# Swaps in an antibody Fv against acyl carrier protein

The target was acyl carrier protein from Burkholderia, possibly a single domain of it: MTHTIDITETIHNTCRSVLGIPDLQSDEDFFERGVSSLTIVELQIQIEQLVQRQVPTSKLMAAPTVQGWSQVYREAAAS

The starting antibody Fv, numbered sequentially along each chain, was: VH: QVQLVQSGAEVKKPGASVKVSCKASGYDFLEFYIHWVRQAPGQGLEWIGKIFPLIDRKHFNQKFEDRATLTVDRSTSTVYMELSSLRSEDTAVYYCAKSWNNALNYWGQGTTVTVSS VL: DIQMTQSPSSLSASVGDRVTITCRTSGNAYNSIAWYQQKPGKAPKLLIYNANKLADAVPSRFSGSGSGTDYTLTISSLQPEDFATYYCQHNRRNRMTFGGGTKVEIK

In silico complex, binder last:
């Protein structure tokens, strides 16, 4: 339990909880759902505390799905 | 009040281009996709593409990808749709519409584009 | 890309009738379905979003239902002002598609 973190599951669970969308699909575009850019920053802050990684907000805006964010944060971890 | 106001009717010849404007007001223009949808006379609705004004993020129906261009002027809260290499089958009413919850909750009044020789 | 099959293409009904229009998708739409009303010479008007949620200022006689690949718009008691063409719409994976439409004529 303390060895590794599942980045995708962490992002997905955080998004479902904060957005209040329990059936959020991982390929759903946040901006089509009406998620504001302010809410994106709030999600980023919470996710980064959990995964202990930091990425530019612009990369998250360019890939506004759970799947897209998972890839962005995985690439950050490789450094 | 949310409004989407489109430019006026156009008459074009085959092979020309048309550029239709959509000026938004009454909501946070940068935070919502604008979609473009057309309707040929007596026909159904056909999706052309969308643009997210905050970051200029765009997606197109594959049918139009080679001929359609979407641009934004953030200072005037205006989106432009340009369709090139016009054919008679491009004769239609062209709508812009604001997205919300995977749907289109506000629509422009439509712009009639007529392509004839 | 998801294909949308809307049926019937047209129907005639009397004021007070219950009207049902269906939309089938070629793959799971995950309730990302909207329904629109369009009157001649006018832009479409949003009725239903997320398969079953009523848009603002839309009369409660309109309802949406369904899941998976099968979705339905119902008008519980048809009114004279409901004479229009109705469209279903799907929006996922940066693609939007519309059904072929259903023209509702009042006898």
């Amino acid at each position: 339990m303390t060895h590794t973190i599942d980045i995708t599951e962490t992002i997905h669970n955080t998004c479902r909880s904060v957005l209040g969308i329990p059936d959020l699909q991982s390929d759903e575009d946040f901006f089509e759902r009406g998620v504001s850019s302010l809410t994106i920053v709030e999600l980023q802050i919470q996710i980064e505390q959990l995964v202990q990684r930091q990425v530019p907000t612009s990369k998250l805006m360019a890939a506004p799905t759970v799947q897209g964010w998972s890839q962005v944060y995985r690439e950050a971890a490789a450094s | 009040q949310v409004q989407l106001v489109q430019s006026g009717a156009e008459v074009k010849k085959p092979g020309a281009s048309v550029k239709v404007s959509c000026k938004a007001s009454g909501y946070d223009f940068l935070e919502f996709y604008i979609h473009w949808v057309r309707q040929a006379p007596g026909q159904g609705l056909e999706w052309i593409g969308k643009i997210f004004p905050l970051i200029d993020r765009k997606h197109f129906n594959q049918k139009f990808e080679d001929r359609a261009t979407l641009t934004v002027d953030r200072s005037t809260s205006t989106v432009y749709m340009e369709l090139s290499s016009l054919r008679s089958e491009d004769t239609a009413v062209y709508y812009c519409a604001k997205s919300w919850n995977n749907a289109l909750n506000y629509w422009g009044q439509g712009t009639t584009v007529t392509v004839s020789s | 890309d998801i294909q949308m099959t809307q049926s019937p293409s047209s129907l005639s009904a009397s004021v007070g009738d219950r009207v049902t229009i269906t939309c089938r998708t070629s793959g799971n739409a995950y309730n990302s379905i909207a329904w629109y009303q369009q009157k001649p010479g006018k832009a479409p008007k949003l009725l239903i979003y997320n398969a079953n949620k009523l848009a603002d200022a839309v009369p409660s006689r309109f309802s949406g239902s369904g899941s998976g690949t099968d979705y339905t718009l119902t008008i519980s008691s048809l009114q004279p002002e409901d004479f229009a063409t109705y469209y279903c719409q799907h929006n996922r994976r940066n693609r939007m598609t519309f059904g072929g439409g259903t023209k509702v004529e009042i006898k």

All structures and changes in binding described here were predicted by computer, not measured in the laboratory.

## Heavy-chain I55D and N101S

Heavy-chain I55, in CDR-H2, rested against target M61, and heavy-chain N101, in CDR-H3, shared a backbone hydrogen bond with target E32. Swapping them for aspartate and serine gave a worse predicted binder.

S101 kept the backbone bond, but D55 only grazed M61. Heavy-chain R57 gained contacts with target M61 and A62 while losing its salt bridge to target D29. A carboxylate is a poor partner for methionine and may have cost hydrophobic contact, although neither swap was tested alone.

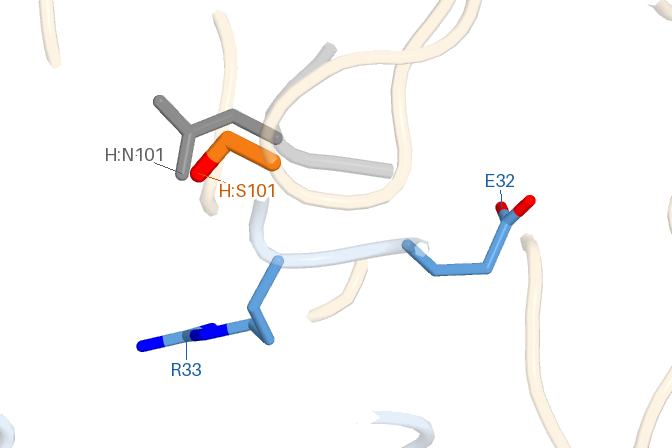
Heavy-chain N101S beside target E32 and R33, with the old side chain in gray, the new one in orange and target residues in blue. Dashes in these pictures mark polar contacts in a single prediction; some don't hold up in repeat predictions, and the text doesn't count them.

## Heavy-chain S99D and N101R

Heavy-chain S99 lay at the edge of target E32, the residue whose backbone bonded to heavy-chain N101. Relative to the best design so far, still the starting one, S99D with N101R seemed to strongly disfavor complex formation in the prediction.

R101 preserved the backbone bond. D99, however, pressed its negative charge against E32, and heavy-chain H35 lost its hydrogen bond to that glutamate. Repulsion is a likely cause, though the arginine may have contributed.

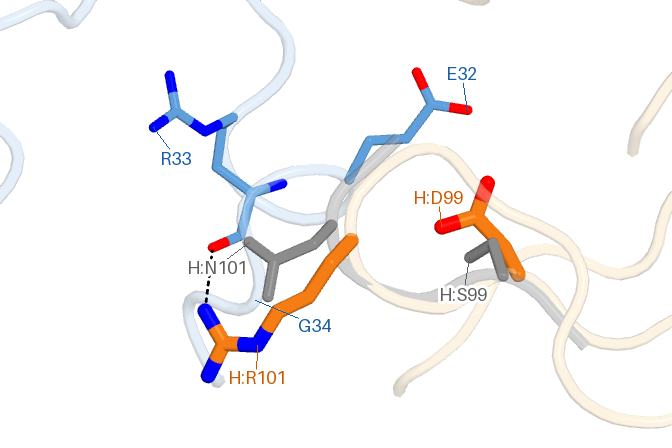
Heavy-chain S99D and N101R with target E32, R33 and G34.

## Heavy-chain F52I

Heavy-chain F52, in CDR-H2, lay against the ring of target F31. After the swap to isoleucine, predicted binding remained comparable, and F52 was retained.

I52 still met F31, and heavy-chain L54 now joined it there. Two aliphatic side chains could apparently stand in for the aromatic one.

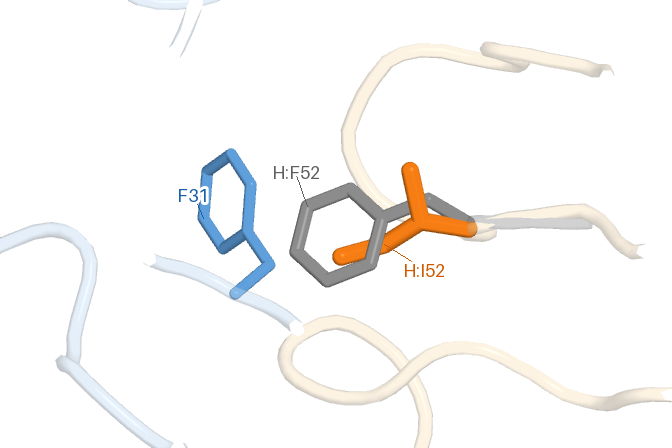
Heavy-chain F52I beside target F31.

## Heavy-chain S99K and N102R

Heavy-chain S99 made only slight contact with target E32, while heavy-chain N102 formed a second backbone hydrogen bond to it. Lysine and arginine at these positions made a worse predicted binder.

K99 formed no salt bridge and hardly reached E32. R102 kept the backbone bond and paired with target E28, but it also lay against the positively charged target R33. Light-chain N94 gained contact with target D29. Repulsion from R33 or a poorly accommodated lysine may have outweighed these gains.

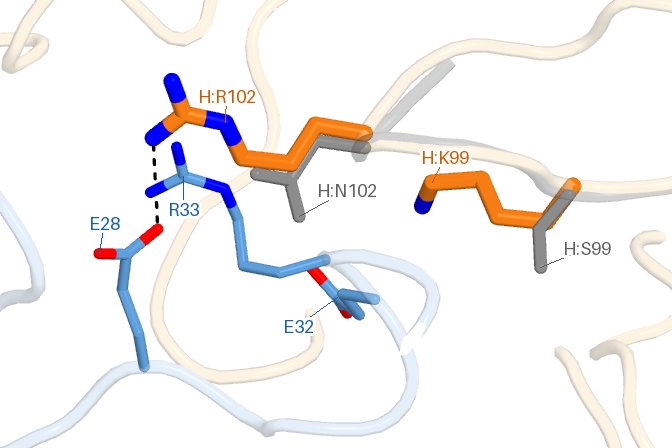
Heavy-chain S99K and N102R with target E28, E32 and R33.

## Heavy-chain F52Q

Heavy-chain F52, the partner of target F31, was next replaced by polar glutamine. Compared with the best design so far, the swap seemed to leave modelled complex formation unaffected, and it was not adopted.

Q52 lay against F31, as did heavy-chain L54 and I55. As with isoleucine, hydrophobic neighbors probably made up for the missing ring.

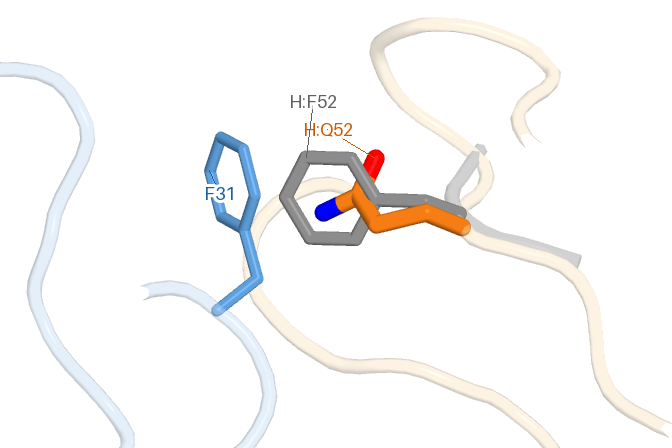
Heavy-chain F52Q beside target F31.

## Heavy-chain F52W and N101Y

This design put larger aromatic residues in place of heavy-chain F52, which contacted target F31, and heavy-chain N101, which bonded to the backbone of target E32. Predicted binding deteriorated sharply.

W52 reached both F31 and target M61, while Y101 kept the backbone bond and leaned on target R33. These added contacts do not explain the decline. One or both rings may have been too bulky for a comfortable fit.

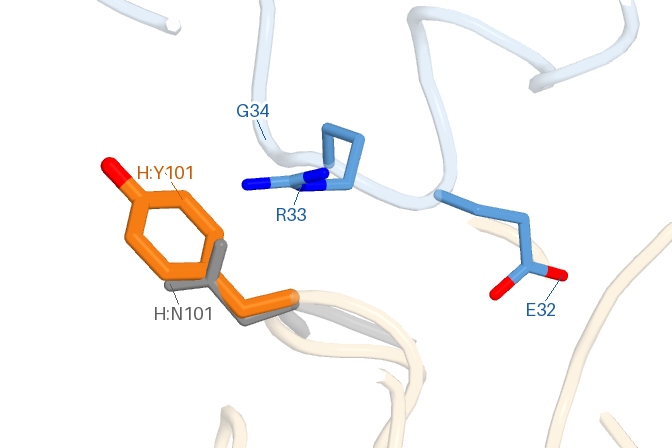
Heavy-chain N101Y with target E32, R33 and G34.

## Heavy-chain F52N and R57I

Heavy-chain F52 covered target F31. Nearby, heavy-chain R57 formed a salt bridge with target D29, donated a hydrogen bond to the backbone of A62 and rested on P64. Swapping the pair for asparagine and isoleucine produced a far worse predicted binder.

N52 scarcely met F31, although heavy-chain L54 moved into contact with it, and I57 only brushed A62. Shortening both side chains probably left too little of CDR-H2 against the target.

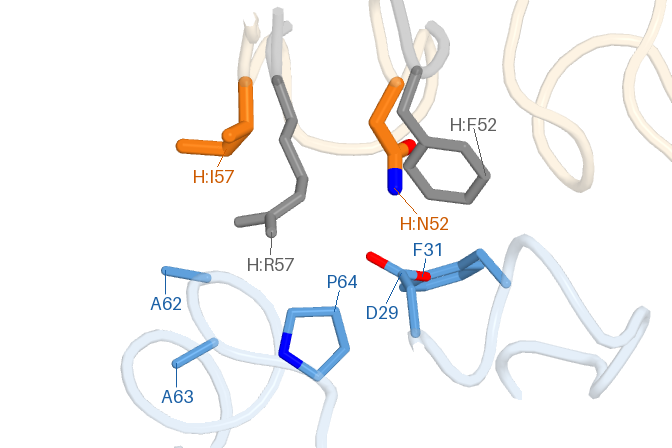
Heavy-chain F52N and R57I with target D29, F31, A62, A63 and P64.

## Heavy-chain S99V and light-chain R95V

Valine replaced both heavy-chain S99, on the fringe of target E32, and light-chain R95, which had no consistent target contact. Relative to the starting Fv, these swaps seemed to favor complex formation in the model. This became the best design so far, and both were carried forward.

V99 fitted against E32, and heavy-chain F32 gained contact with target G34. Light-chain V95 still made no consistent contact. A small, uncharged branch may fill the space beside the glutamate well, but an indirect benefit from R95V cannot be excluded.

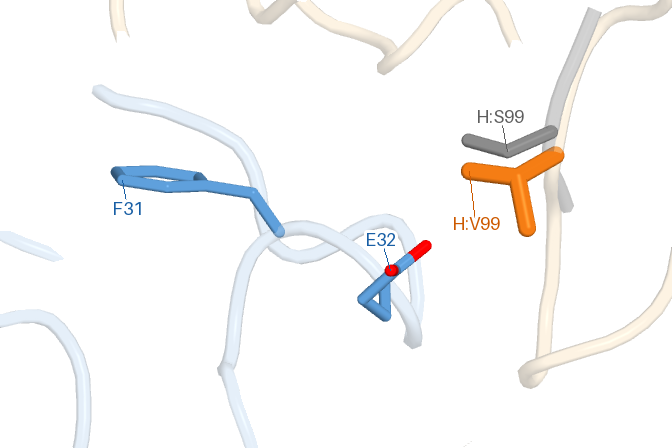
Heavy-chain S99V with target F31 and E32.

## Heavy-chain Y33R and light-chain Y30V

Heavy-chain Y33, in CDR-H1, hydrogen-bonded to target D29 and nestled against D29, F31 and E32. Light-chain Y30 rested on target Q25. With arginine and valine in their respective places, predicted binding deteriorated greatly.

V30 still contacted Q25. The new arginine formed salt bridges with D29 and E32, and heavy-chain K50 drew against E32. However, the tyrosine's packing was gone, and heavy-chain R57 lost both D29 and target P64. Charge pairing may have been a poor substitute for a ring that fitted three residues, though the light-chain swap could share responsibility.

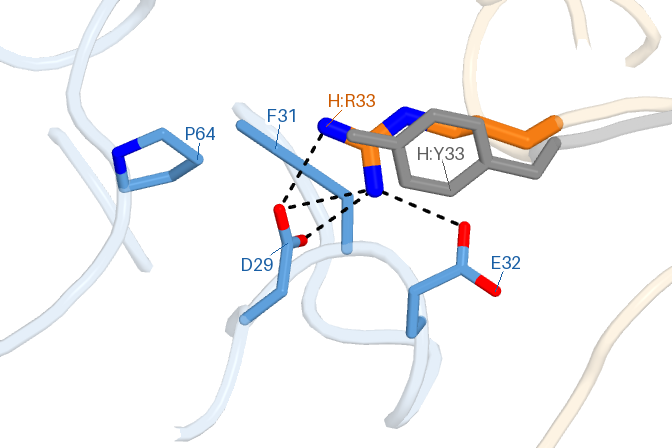
Heavy-chain Y33R with target D29, F31, E32 and P64.

## Heavy-chain W100L

Heavy-chain W100, in CDR-H3, only skimmed target E32, R33 and G34. Leucine here gave a better predicted binder, which became the best design so far and was carried forward with the two valines.

L100 touched the same residues just as lightly, so the contacts do not explain the gain. The smaller side chain may have let the loop settle more easily.

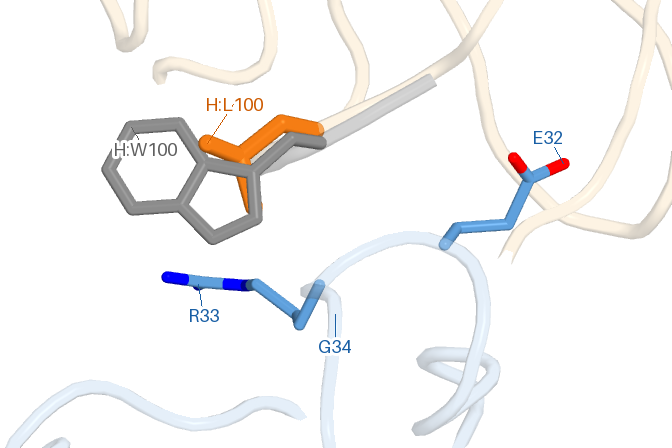
Heavy-chain W100L with target E32, R33 and G34.

## Heavy-chain E31Y

Heavy-chain E31 lay against target S37 and hydrogen-bonded to both its side chain and its backbone. Relative to the best design so far, tyrosine at this position seemed to strongly disfavor the predicted complex.

Y31 still touched S37 but made neither hydrogen bond, and a new backbone bond between heavy-chain N101 and target R33 did not compensate. A carboxylate can accept bonds from a hydroxyl and a backbone amide at once, which probably explains why glutamate suited this serine.

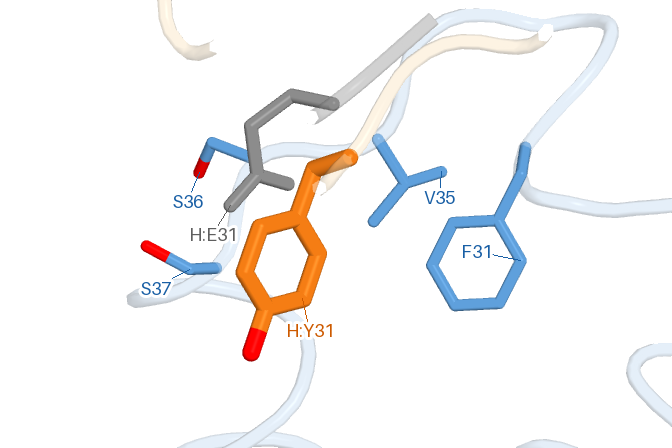
Heavy-chain E31Y with target F31, V35, S36 and S37.

## Heavy-chain R57L

Heavy-chain R57, which engaged target D29, A62 and P64, was swapped for leucine. Modelled binding remained comparable, and the arginine stayed in the design.

L57 kept only the P64 contact, and heavy-chain L54 lost its contact with target M61. Meanwhile, heavy-chain K50 formed a salt bridge with D29. The arginine's polar bonds thus appeared dispensable when the proline remained covered and another cation served D29.

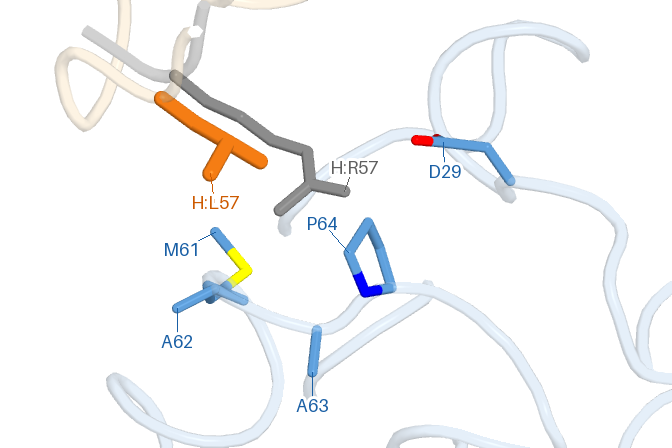
Heavy-chain R57L with target D29, M61, A62, A63 and P64.

## Heavy-chain R57W and light-chain N91K

Tryptophan replaced heavy-chain R57, with its contacts to target D29, A62 and P64, and lysine replaced light-chain N91, which hydrogen-bonded to target E32. The result was a far worse predicted binder.

W57 retained only P64, heavy-chain L54 came away from target M61, and K91 lay against E32 in a salt bridge. Similar losses had been tolerated with R57L, but here heavy-chain K50 did not pick up D29. That difference, the tryptophan's bulk or crowding around E32 could each have mattered.

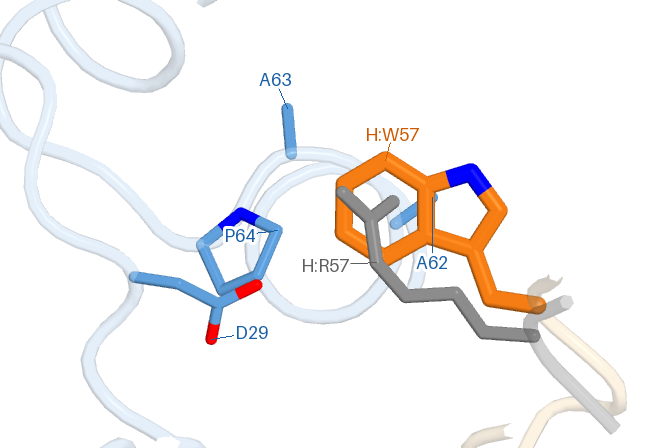
Heavy-chain R57W with target D29, A62, A63 and P64.

## Light-chain R92D

Light-chain R92, in CDR-L3, formed a salt bridge with target D27. Compared with the best design so far, swapping it for aspartate seemed to strongly disfavor complex formation in the model.

D92 had no lasting target contact, and the only gain was heavy-chain K50 resting against target E32. The charge reversal removed an ion pair and presented an acid to an acidic loop, a likely reason for the decline.

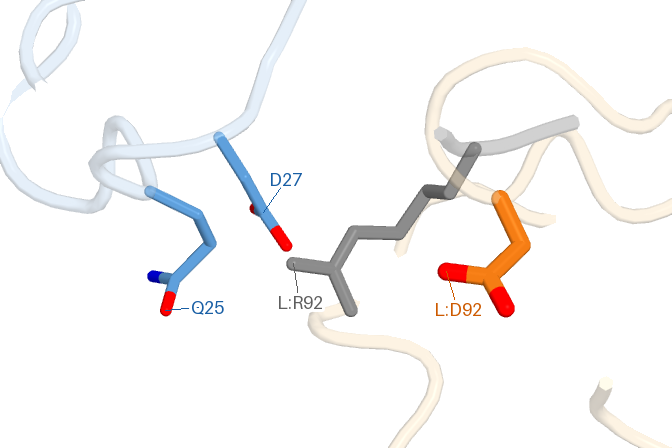
Light-chain R92D with target Q25 and D27.

## Heavy-chain F52G and light-chain N50Q

Glycine replaced heavy-chain F52, which contacted target F31, and glutamine replaced light-chain N50, which just brushed target R33. Predicted binding deteriorated markedly.

Q50 remained marginal, while G52 made no consistent target contact. Heavy-chain L54 also lost target M61, although heavy-chain E31 gained contact with target S36. Removing the side chain at position 52 probably left a gap beside F31 and may have loosened the loop.

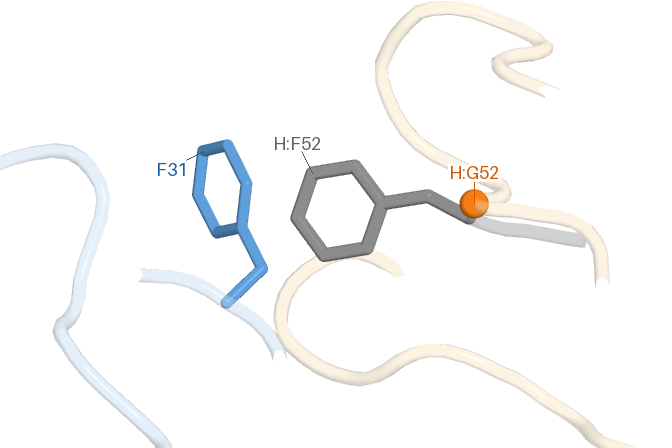
Heavy-chain F52G beside target F31.

## Light-chain N50Q

Light-chain N50, in CDR-L2 at the margin of target R33, was swapped for glutamine on its own. This brought essentially no change in predicted binding, and the swap was not kept.

Q50 touched R33 no more closely than asparagine had. Its neutrality points to F52G as the main cause of the preceding design's decline.

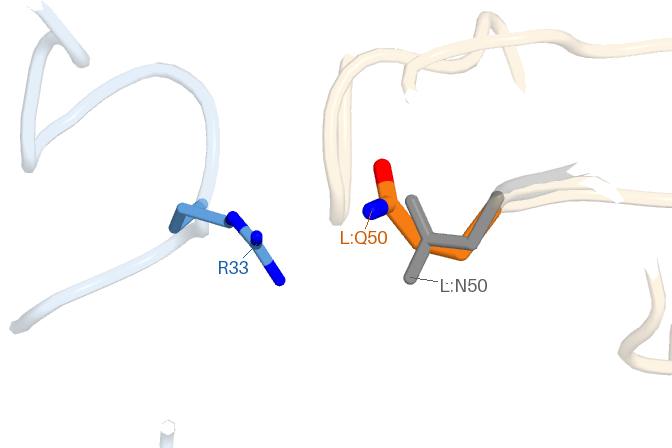
Light-chain N50Q beside target R33.

## What the target wants from a binder

The best design overall carried heavy-chain S99V and W100L with light-chain R95V. It had a confidently modelled interface and was predicted to bind far better than the starting Fv.

Its sequence was: VH: QVQLVQSGAEVKKPGASVKVSCKASGYDFLEFYIHWVRQAPGQGLEWIGKIFPLIDRKHFNQKFEDRATLTVDRSTSTVYMELSSLRSEDTAVYYCAKVLNNALNYWGQGTTVTVSS VL: DIQMTQSPSSLSASVGDRVTITCRTSGNAYNSIAWYQQKPGKAPKLLIYNANKLADAVPSRFSGSGSGTDYTLTISSLQPEDFATYYCQHNRRNVMTFGGGTKVEIK

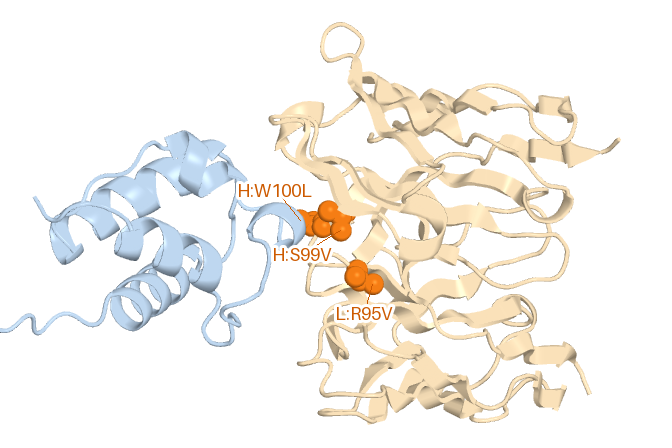
The whole final complex, with the target in pale blue, the binder in pale orange and side chains that differ from the start as orange spheres.

The predictions favored a close fit around target E32. Heavy-chain H35 and light-chain N91 supplied hydrogen bonds, heavy-chain K50 a salt bridge, and heavy-chain N101 and N102 backbone bonds. Heavy-chain Y33 spanned E32, D29 and F31. Small valine at heavy-chain 99 was part of the favored design, and leucine was preferred to tryptophan at 100.

Two polar contacts had the clearest support from single swaps: heavy-chain E31 accepting hydrogen bonds from target S37, and light-chain R92 pairing with target D27, which light-chain R93 also engaged. The hydrophobic patch was more forgiving. Heavy-chain 52 needed enough side chain to reach target F31, with phenylalanine, isoleucine or glutamine all serving. Heavy-chain L54 and I55 covered target M61, and arginine or leucine at heavy-chain 57 covered target P64.

The predictions argued against acids facing target D27 or E32, against leaving F31 uncovered and against trading the S37 hydrogen bonds for bulk. Every design that introduced a large aromatic or a positive charge also fared worse, even when it gained contacts, although most of these carried a second swap.